An aspartate in a loop, just ahead of a short strand, is the landmark of this site on the bacterial UPF0102 protein SAMN05444583_101238. Beside it, helices present a mix of hydrophobic and charged side chains. The binder is a nanobody, followed here through a ranked series of variants. All structures and binding outcomes are computed by a model, not measured.

Target sequence: MARNLELGALGEDMAAGHLTRAGMTILARNWRCRYGELDLIARDGEAVVFVEVKTRSGRGYGTPAEAVTFAKRGRIRRLAGLWLAEQPHGWRQVRFDVVAVIVESGRDPVLEHLRAVF

Starting nanobody: QVQLQESGGGLVQPGGSLRLSCAASGFTFSSDVMYWVRQAPEKGLEWVSTISVDGKATYYKDSVKGRFTVSRDNAKNTLYLQMNSLKPEDAAQYYCAKGSDNYYGPIVRVSEAVYRGQGTQVTVSS

Folding the sequences together gives this model.
């Protein structure tokens, strides 16, 4: 539905803004290859950070870390490897973060940034 | 230096309308999610509305949904709030807001982590 796409886009905008305000540089958004997509890729000092953004319209779900399944974590790591292989320079550190955004009708939006969750 | 200048407030009767404006400078307006928040006397800041960077996704507090419309003009660095069918409970100082650099902790309510202007007063009375 159009509303769900708008919700996801808002969540990514909020996440990108948060990462930037935290001193990180956004390197890519919605990076795609034939095997899948990475939500946000950012630089944090010497590290490249792959950020999964989970945007929810309710509170019926588990913790943000629980929202990224074991299988999804494997896929994200594989995609990260493909992105890294395309870069002209290596990176000293690689990190995987989750940003959870809860945007409920009638309630103050909430953002949670979990660093190094896998 | 971030500057947010709200305008367009005033005195209106119940059921009336006002259009608030916010002139923004000192940051890349088109890259920031923008918010409207408000504060009634002796109350905390209350989130009113959120708008995405391109203006296509908007969200509202339940009590204003259907009555208020947030919009933005990125070419003019301006945020708007059209307020229709105003009620006495809408009376407050209204602030245009963006995310703050002083974001702390792993969980943050947006209304607690915003940079805002001086505000513009909306008064609703018969």
């Amino acid at each position: 539905m159009a509303r769900n796409l708008e919700l996801g886009a808002l969540g990514e905008d909020m996440a990108a803004g948060h990462l930037t305000r935290a001193g990180m540089t956004i390197l890519a958004r919605n990076w795609r290859c034939r095997y899948g997509e990475l939500d946000l890729i950012a630089r944090d000092g010497e590290a490249v950070v792959f950020v999964e953004v989970k945007t929810r319209s309710g509170r019926g779900y588990g913790t943000p870390a629980e929202a990224v399944t074991f299988a999804k974590r494997g896929r994200i790591r594989r995609l990260a490897g493909l992105w890294l292989a395309e870069q002209p320079h290596g990176w000293r550190q690689v990190r995987f973060d989750v940003v959870a955004v809860i945007v409920e009708s009638g309630r103050d939006p909430v953002l949670e940034h979990l660093r190094a969750v896998f | 230096q971030v500057q947010l200048q709200e305008s367009g407030g005033g005195l209106v009767q119940p059921g009336g309308s006002l259009r608030l404006s916010c002139a923004a400078s000192g940051f890349t307006f088109s890259s920031d999610v923008m918010y409207w928040v408000r504060q009634a006397p002796e109350k905390g800041l209350e989130w009113v509305s959120t708008i995405s960077v391109d203006g296509k996704a908007t969200y509202y507090k339940d009590s204003v949904k259907g009555r208020f419309t947030v919009s933005r003009d990125n070419a003019k660095n301006t945020l708007y709030l059209q307020m229709n069918s105003l009620k006495p409970e809408d009376a407050a100082q209204y602030y245009c807001a963006k995310g703050s650099d002083n974001y702390y902790g792993p969980i943050v309510r947006v209304s607690e982590a915003v940079y805002r202007g001086q505000g513009t007063q909306v008064t609703v009375s018969s």

Numbering is sequential along each chain, with no antibody scheme. At the start, the nanobody's CDR3 loop pairs backbone to backbone with target Pro109, Leu111 and His113, and hydrogen-bonds to that aspartate, Asp108. CDR1 and CDR2 rest on the helix around target Leu10 and Asp13. Each candidate is built on the baseline, the best design so far, and its substitutions are kept only if it ranks better.

## Candidate 1: G99D/Y103F

In CDR3, Gly99 grazes target Arg21, while Tyr103 lies against target His18 and Leu111. What does G99D/Y103F do?

Result: The candidate ranks worse. The model cannot place it with confidence, so the effects of the added charge and the missing hydroxyl stay unresolved.

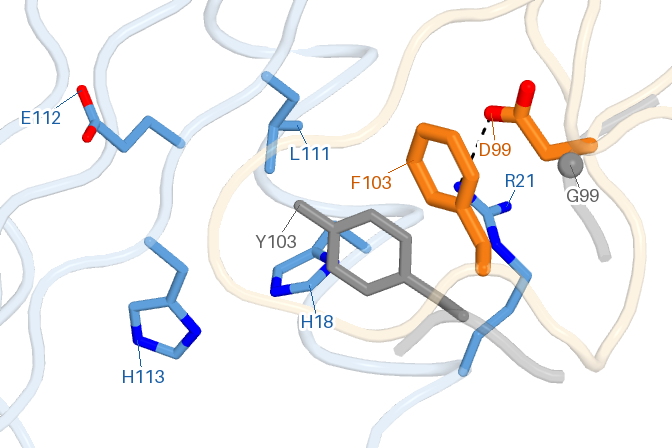
G99D/Y103F near target His18, Arg21 and Leu111, with old side chains gray, new ones orange and target residues blue. Only one of the repeated predictions is pictured each time, with dashes for its possible hydrogen bonds; only those that persist from model to model count as bonds in the text.

## Candidate 2: Y35F/T50S

Binder Tyr35 brushes target Met14, and binder Thr50 rests on target Leu10. How does trimming both with Y35F/T50S fare?

Result: It is predicted to bind worse, and no reliable pose emerges. Either the lost hydroxyl or the lost methyl could matter.

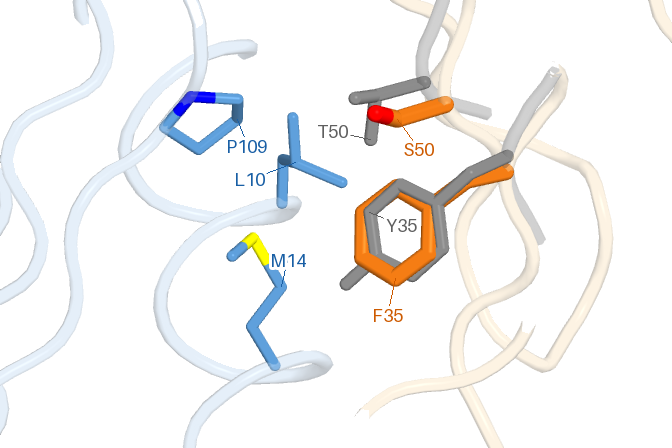
Y35F/T50S beside target Leu10, Met14 and Pro109.

## Candidate 3: I107L

Ile107 in CDR3 leans on Glu112 in the target strand. Does moving its branch point, with I107L, make a difference?

Result: The substitution is predicted to weaken binding. There is no dependable structure to explain why, though β-branched residues such as isoleucine generally favor the extended backbone used in strand pairing.

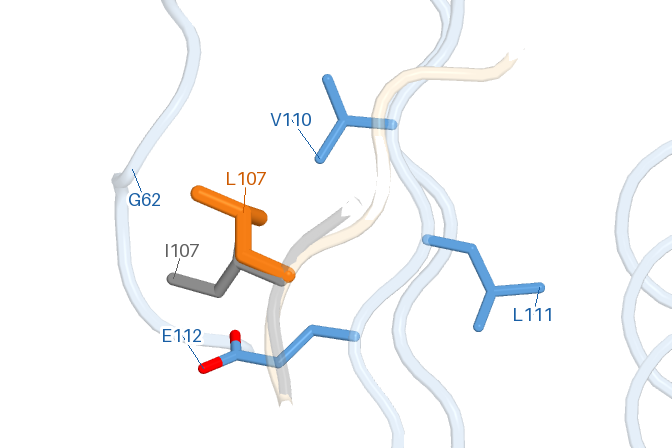
I107L with target Val110, Leu111 and Glu112.

## Candidate 4: Y103F/V110W

Binder Val110 meets target Pro109 through both packing and a backbone hydrogen bond, and binder Tyr103 contacts His18 and Leu111. What follows from Y103F/V110W?

Result: By the model, this candidate is less likely to bind. Its placement is uncertain. Tryptophan may be too bulky, but Y103F could also be responsible.

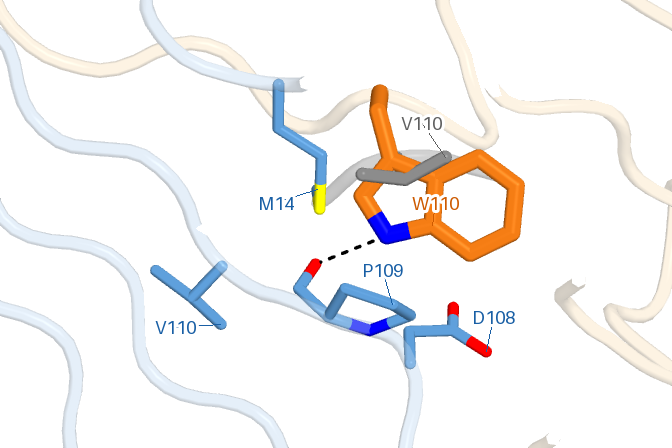
V110W near target Met14, Asp108 and Pro109.

## Candidate 5: D32E/V53L

Asp32 in CDR1 just reaches target Arg21. Val53 in CDR2 sits against target Asp13 and hydrogen-bonds to it through the backbone. What if D32E/V53L lengthens each by one carbon?

Result: The pair ranks far better and becomes the baseline. Leu53 keeps both Asp13 interactions, while Glu32 makes no lasting target contact. Elsewhere, binder Asp62 gains packing on target Ser105 and binder Tyr103 on Ala22, as some packing on target Leu7 and Leu10 disappears. These shifts do not clearly explain so large a gain, and neither substitution can take sole credit.

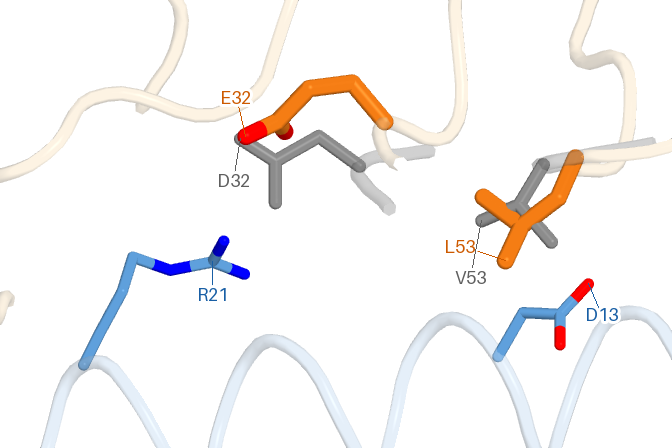
D32E/V53L with target Asp13 and Arg21.

## Candidate 6: G99I

Binder Gly99, which has no side chain, makes only glancing contact with target Arg21. How does G99I compare?

Result: It is predicted to boost binding greatly, and joins D32E/V53L in the baseline. Ile99 packs against Arg21, probably using the hydrocarbon stretch of the arginine as a nonpolar surface. Binder Val108 also settles onto target Leu111, while Tyr103 lets go of His18 and Ala22, so a reshaped CDR3 may contribute.

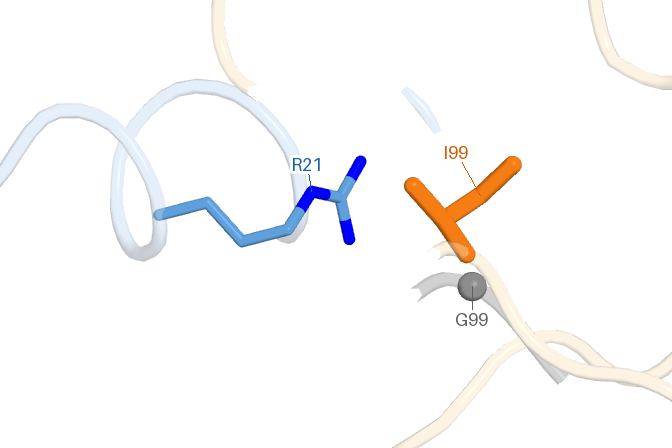
G99I next to target Arg21.

## Candidate 7: V108T

Binder Val108 now has both packing and a backbone hydrogen bond with target Leu111. What happens when V108T swaps a methyl for a hydroxyl?

Result: Predicted binding diminishes. Thr108 loses both interactions and only skims the target's Val110, and neighboring contacts with target Glu112 and His113 go too. A nonpolar side chain here seems to help hold the strands together.

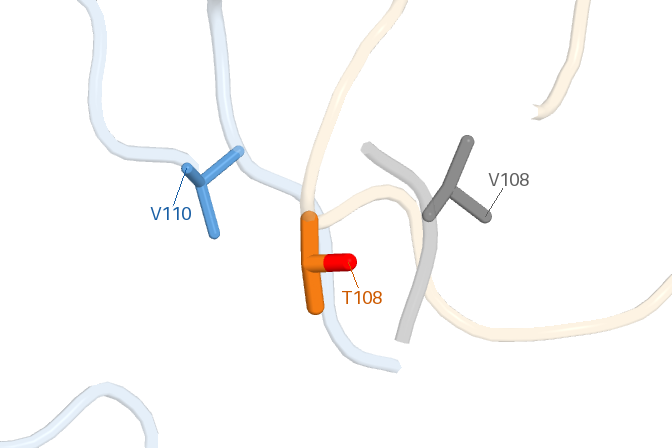
V108T near target Val110, with the old binder laid onto the new pose.

## Candidate 8: L53K/T58E

In CDR2, Leu53 holds target Asp13, and Thr58 makes a backbone hydrogen bond to target Arg3. How do the charges of L53K/T58E fit in?

Result: This candidate ranks worse. Lys53 retains the Asp13 contacts but lies near target Arg29, where repulsion is plausible. Glu58 loses the Arg3 bond and finds no stable partner. Either change could carry the cost.

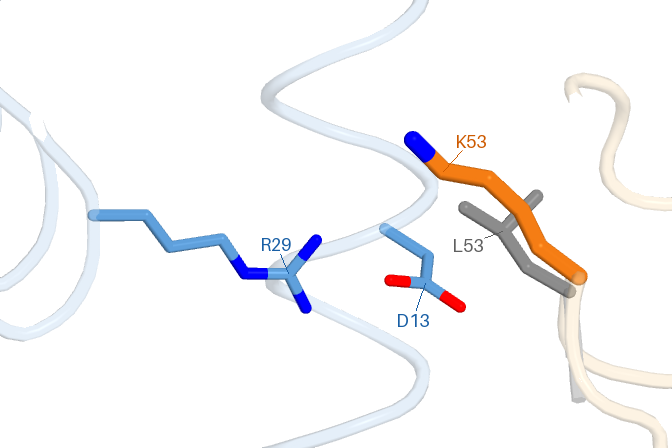
L53K with target Asp13 and Arg29.

## Candidate 9: Y59K/G105K

Binder Tyr59 covers target Leu7 and Val103, and binder Gly105 lightly touches His18. What is the effect of two lysines, Y59K/G105K?

Result: The ranking is about the same, so the baseline stays. Lys59 keeps Val103 but sits near the like-charged target Arg3, and Lys105 remains peripheral. Binder Ala57 gains packing on Leu10, which may offset the loss of Thr58's bond to Arg3.

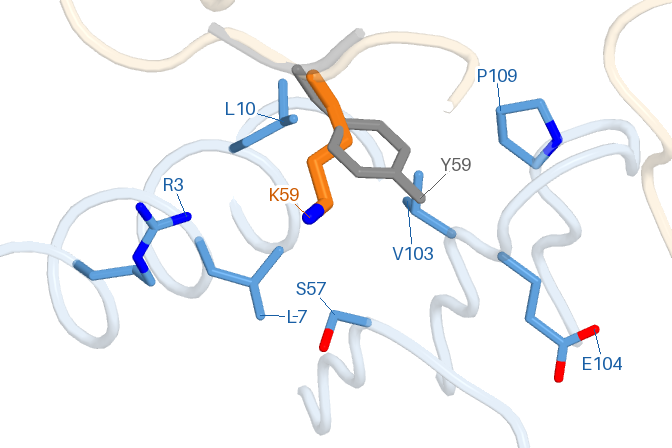
Y59K among target Arg3, Leu7 and Val103.

## Candidate 10: Y35K

Tyr35 in CDR1 has only marginal contact with target Met14. What does a lysine, Y35K, do there?

Result: The candidate is predicted to bind far worse. Lys35 forms a salt bridge with target Asp108, but binder Trp47 comes off Pro109, Ile107 comes off Glu112, and the Arg3 bond is lost. The new ion pair apparently cannot make up for those losses, or for any structural support the ring provides.

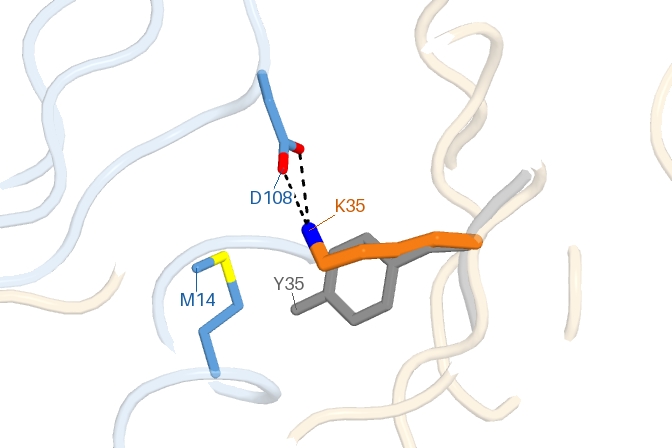
Y35K with target Met14 and Asp108.

## Candidate 11: Y59N/D101Y

Binder Tyr59 rests on target Leu7 and Val103, while binder Asp101 sits at the edge of Arg21. Where does Y59N/D101Y rank?

Result: It ranks worse than the baseline. Asn59 trades packing for hydrogen bonds to target Arg3 and the backbone of Glu104 and Gly106, and Tyr101 still hardly reaches Arg21. CDR3 loses its Glu112 and His113 contacts, which may outweigh the new bonds.

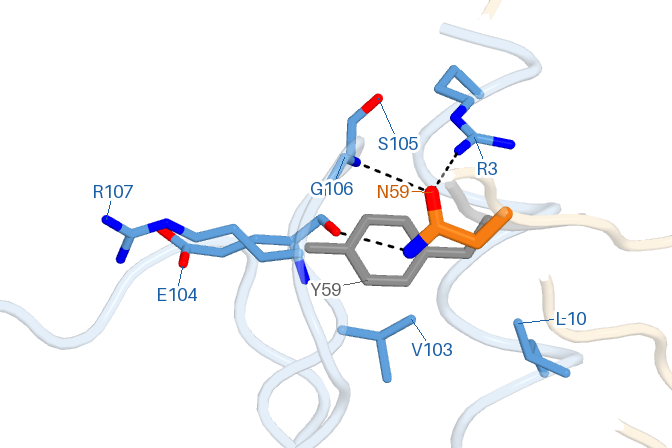
Y59N near target Arg3, Glu104 and Gly106.

## Candidate 12: P106S/V108I

Binder Pro106 and Val108 pair with the backbone of target His113 and Leu111, respectively. How does this stretch respond to P106S/V108I?

Result: Predicted binding is essentially unchanged, and the pair is not kept. Both backbone bonds survive, and Ile108 still lies against Leu111. Unlike threonine, isoleucine preserves valine's nonpolar character, which likely explains the tolerance.

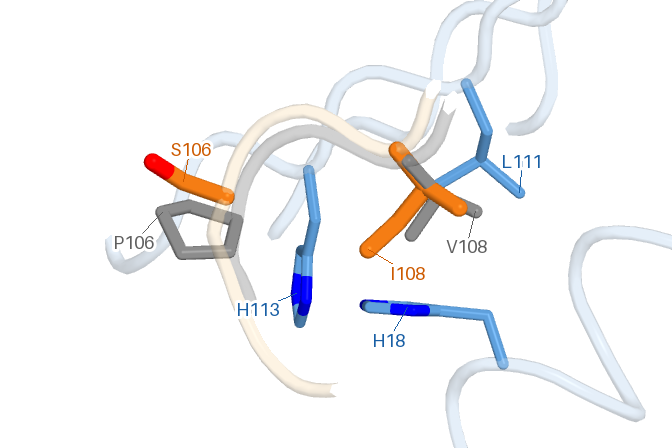
P106S/V108I alongside target His18, Leu111 and His113.

## Candidate 13: V110Y

Binder Val110 sits against target Pro109 and bonds to its backbone. What does the aromatic ring of V110Y bring?

Result: It is predicted to weaken binding sharply. Tyr110 keeps the Pro109 interactions and adds packing on target Met14 and Leu111, while binder Arg109 slips off the target's Val110. The contacts do not account for such a drop. Crowding is one possibility, consistent with the earlier tryptophan.

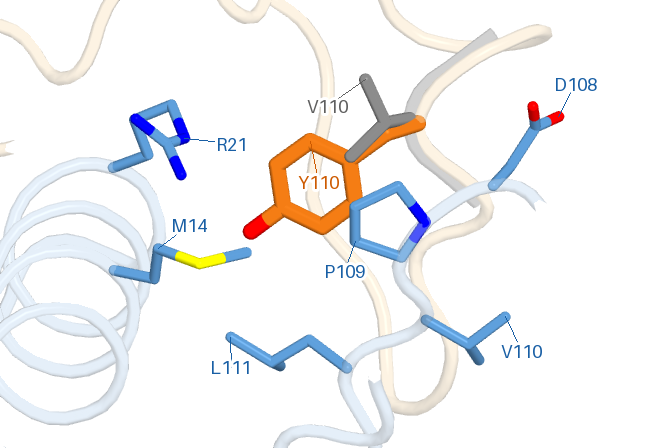
V110Y among target Met14, Pro109 and Leu111.

## Candidate 14: Y104W/S111Y

In CDR3, Tyr104 contacts target Ala22, and Ser111 hydrogen-bonds to Asp108 through both backbone and side chain. What comes of enlarging them with Y104W/S111Y?

Result: The model finds this candidate less likely to bind. Trp104 stays on Ala22, but Tyr111 loses the Asp108 bonds, and backbone pairing with target Leu111 and His113 breaks. That points toward S111Y, without isolating it.

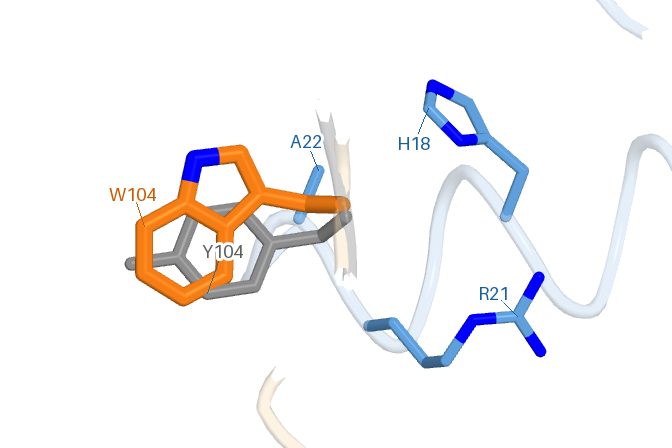
Y104W near target His18, Arg21 and Ala22.

## Candidate 15: Y103L/S111Y

In this baseline, binder Tyr103 only brushes target Arg21, while Ser111 bonds to target Asp108. How does Y103L/S111Y fare?

Result: It ranks far worse, with no trustworthy pose to inspect. Losing the serine probably hurts, and Tyr103 may matter more than its light contact suggests.

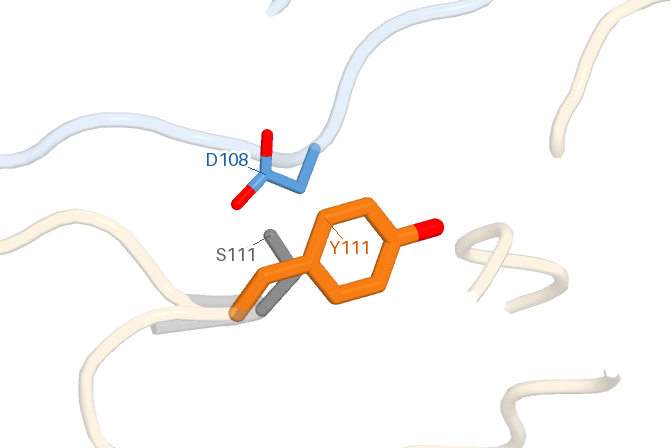
S111Y beside target Asp108.

## Candidate 16: S52D/S100H

Binder Ser52 grazes target Leu10 and Asp13, and binder Ser100 grazes Arg21. What does S52D/S100H change?

Result: Binding is predicted to diminish greatly. Asp52 packs against Leu10 and Asp13, bringing two negative charges together, while His100 stays marginal. Thr58's bond to Arg3 and Val108's packing on Leu111 are also lost. Repulsion from Asp13 is a likely cause, though the histidine may contribute.

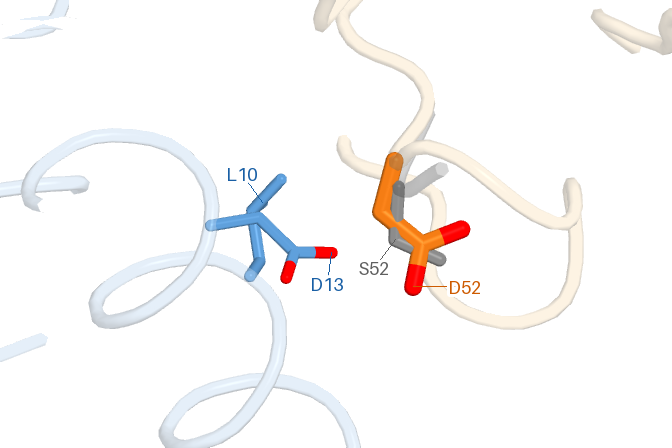
S52D with target Leu10 and Asp13.

## Candidate 17: Y59W/S111R

Binder Tyr59 lies on target Leu7 and Val103, and Ser111 holds target Asp108. How do the larger side chains of Y59W/S111R compare?

Result: The candidate ranks about level, leaving the baseline in place. Trp59 keeps its packing and adds target Ser57. Arg111 retains the backbone bond to Asp108 and forms a salt bridge with it. Binder Lys65, however, approaches target Arg3, and that repulsion may cancel any gain.

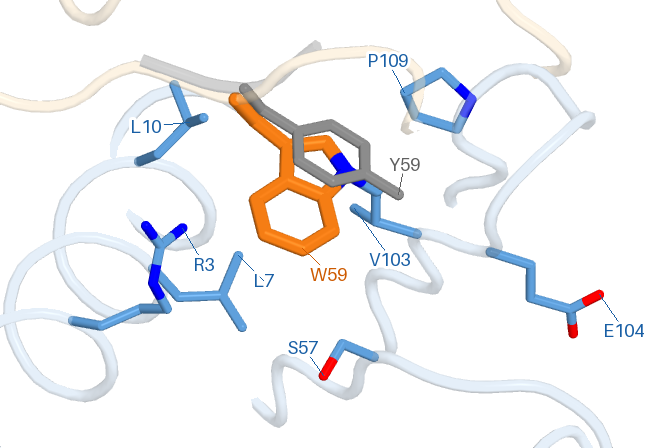
Y59W among target Leu7, Ser57 and Val103.

## Candidate 18: S111D

Binder Ser111 offers its hydroxyl and backbone to target Asp108. What happens with a carboxylate, S111D?

Result: The candidate is predicted to bind far worse. Asp111 scarcely contacts Asp108, most likely because the two acids repel. The strand pairing also appears to slip: binder Ile107 now bonds with target Leu111, and the Glu112 and His113 contacts vanish.

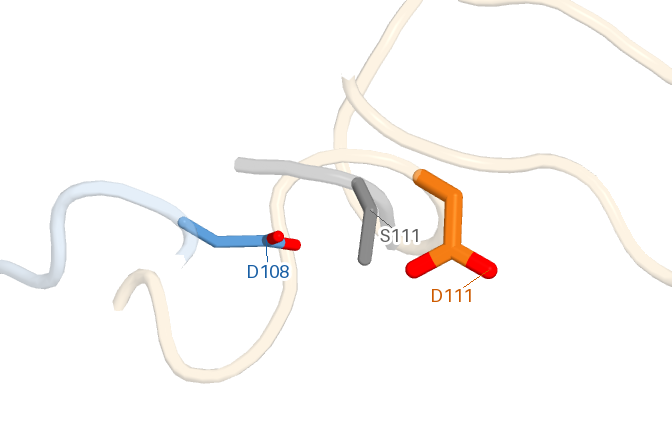
S111D next to target Asp108.

## The top-ranked design

The best design is candidate 6, which carries D32E/V53L/G99I. It ranks far better than the start, and its predicted interface is confident.

Final nanobody: QVQLQESGGGLVQPGGSLRLSCAASGFTFSSEVMYWVRQAPEKGLEWVSTISLDGKATYYKDSVKGRFTVSRDNAKNTLYLQMNSLKPEDAAQYYCAKISDNYYGPIVRVSEAVYRGQGTQVTVSS

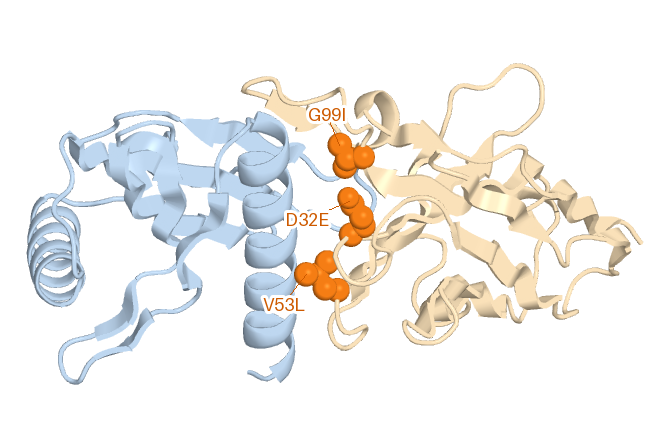
The whole final complex, with the target pale blue, the binder pale orange and side chains that differ from the start as orange spheres.

## What this target wants

The predictions favor a CDR3 that runs along the target from Asp108 to His113, with backbone bonds from binder positions 106, 108 and 110. Isoleucine is preferred to leucine at 107. Position 108 suits nonpolar valine or isoleucine, and 110 suits compact valine. Position 111 does best with a partner for Asp108: serine serves, and arginine is tolerated alongside Y59W.

On the helices, the model favors isoleucine at binder position 99 against target Arg21, and Leu53 against target Asp13 in combination with Glu32. Binder position 59 is more flexible, as the candidates with lysine or tryptophan there keep contact with target Val103 and hold their rank.

The predictions argue against acids facing target Asp108 or, less certainly, Asp13. They also disfavor threonine at binder position 108, aromatic rings at 110 and probably 111, and lysine in place of Tyr35. Every candidate that gains a salt bridge or hydrogen bond while loosening CDR3's hold on target Glu112 ranks worse, so that strand contact is worth protecting first.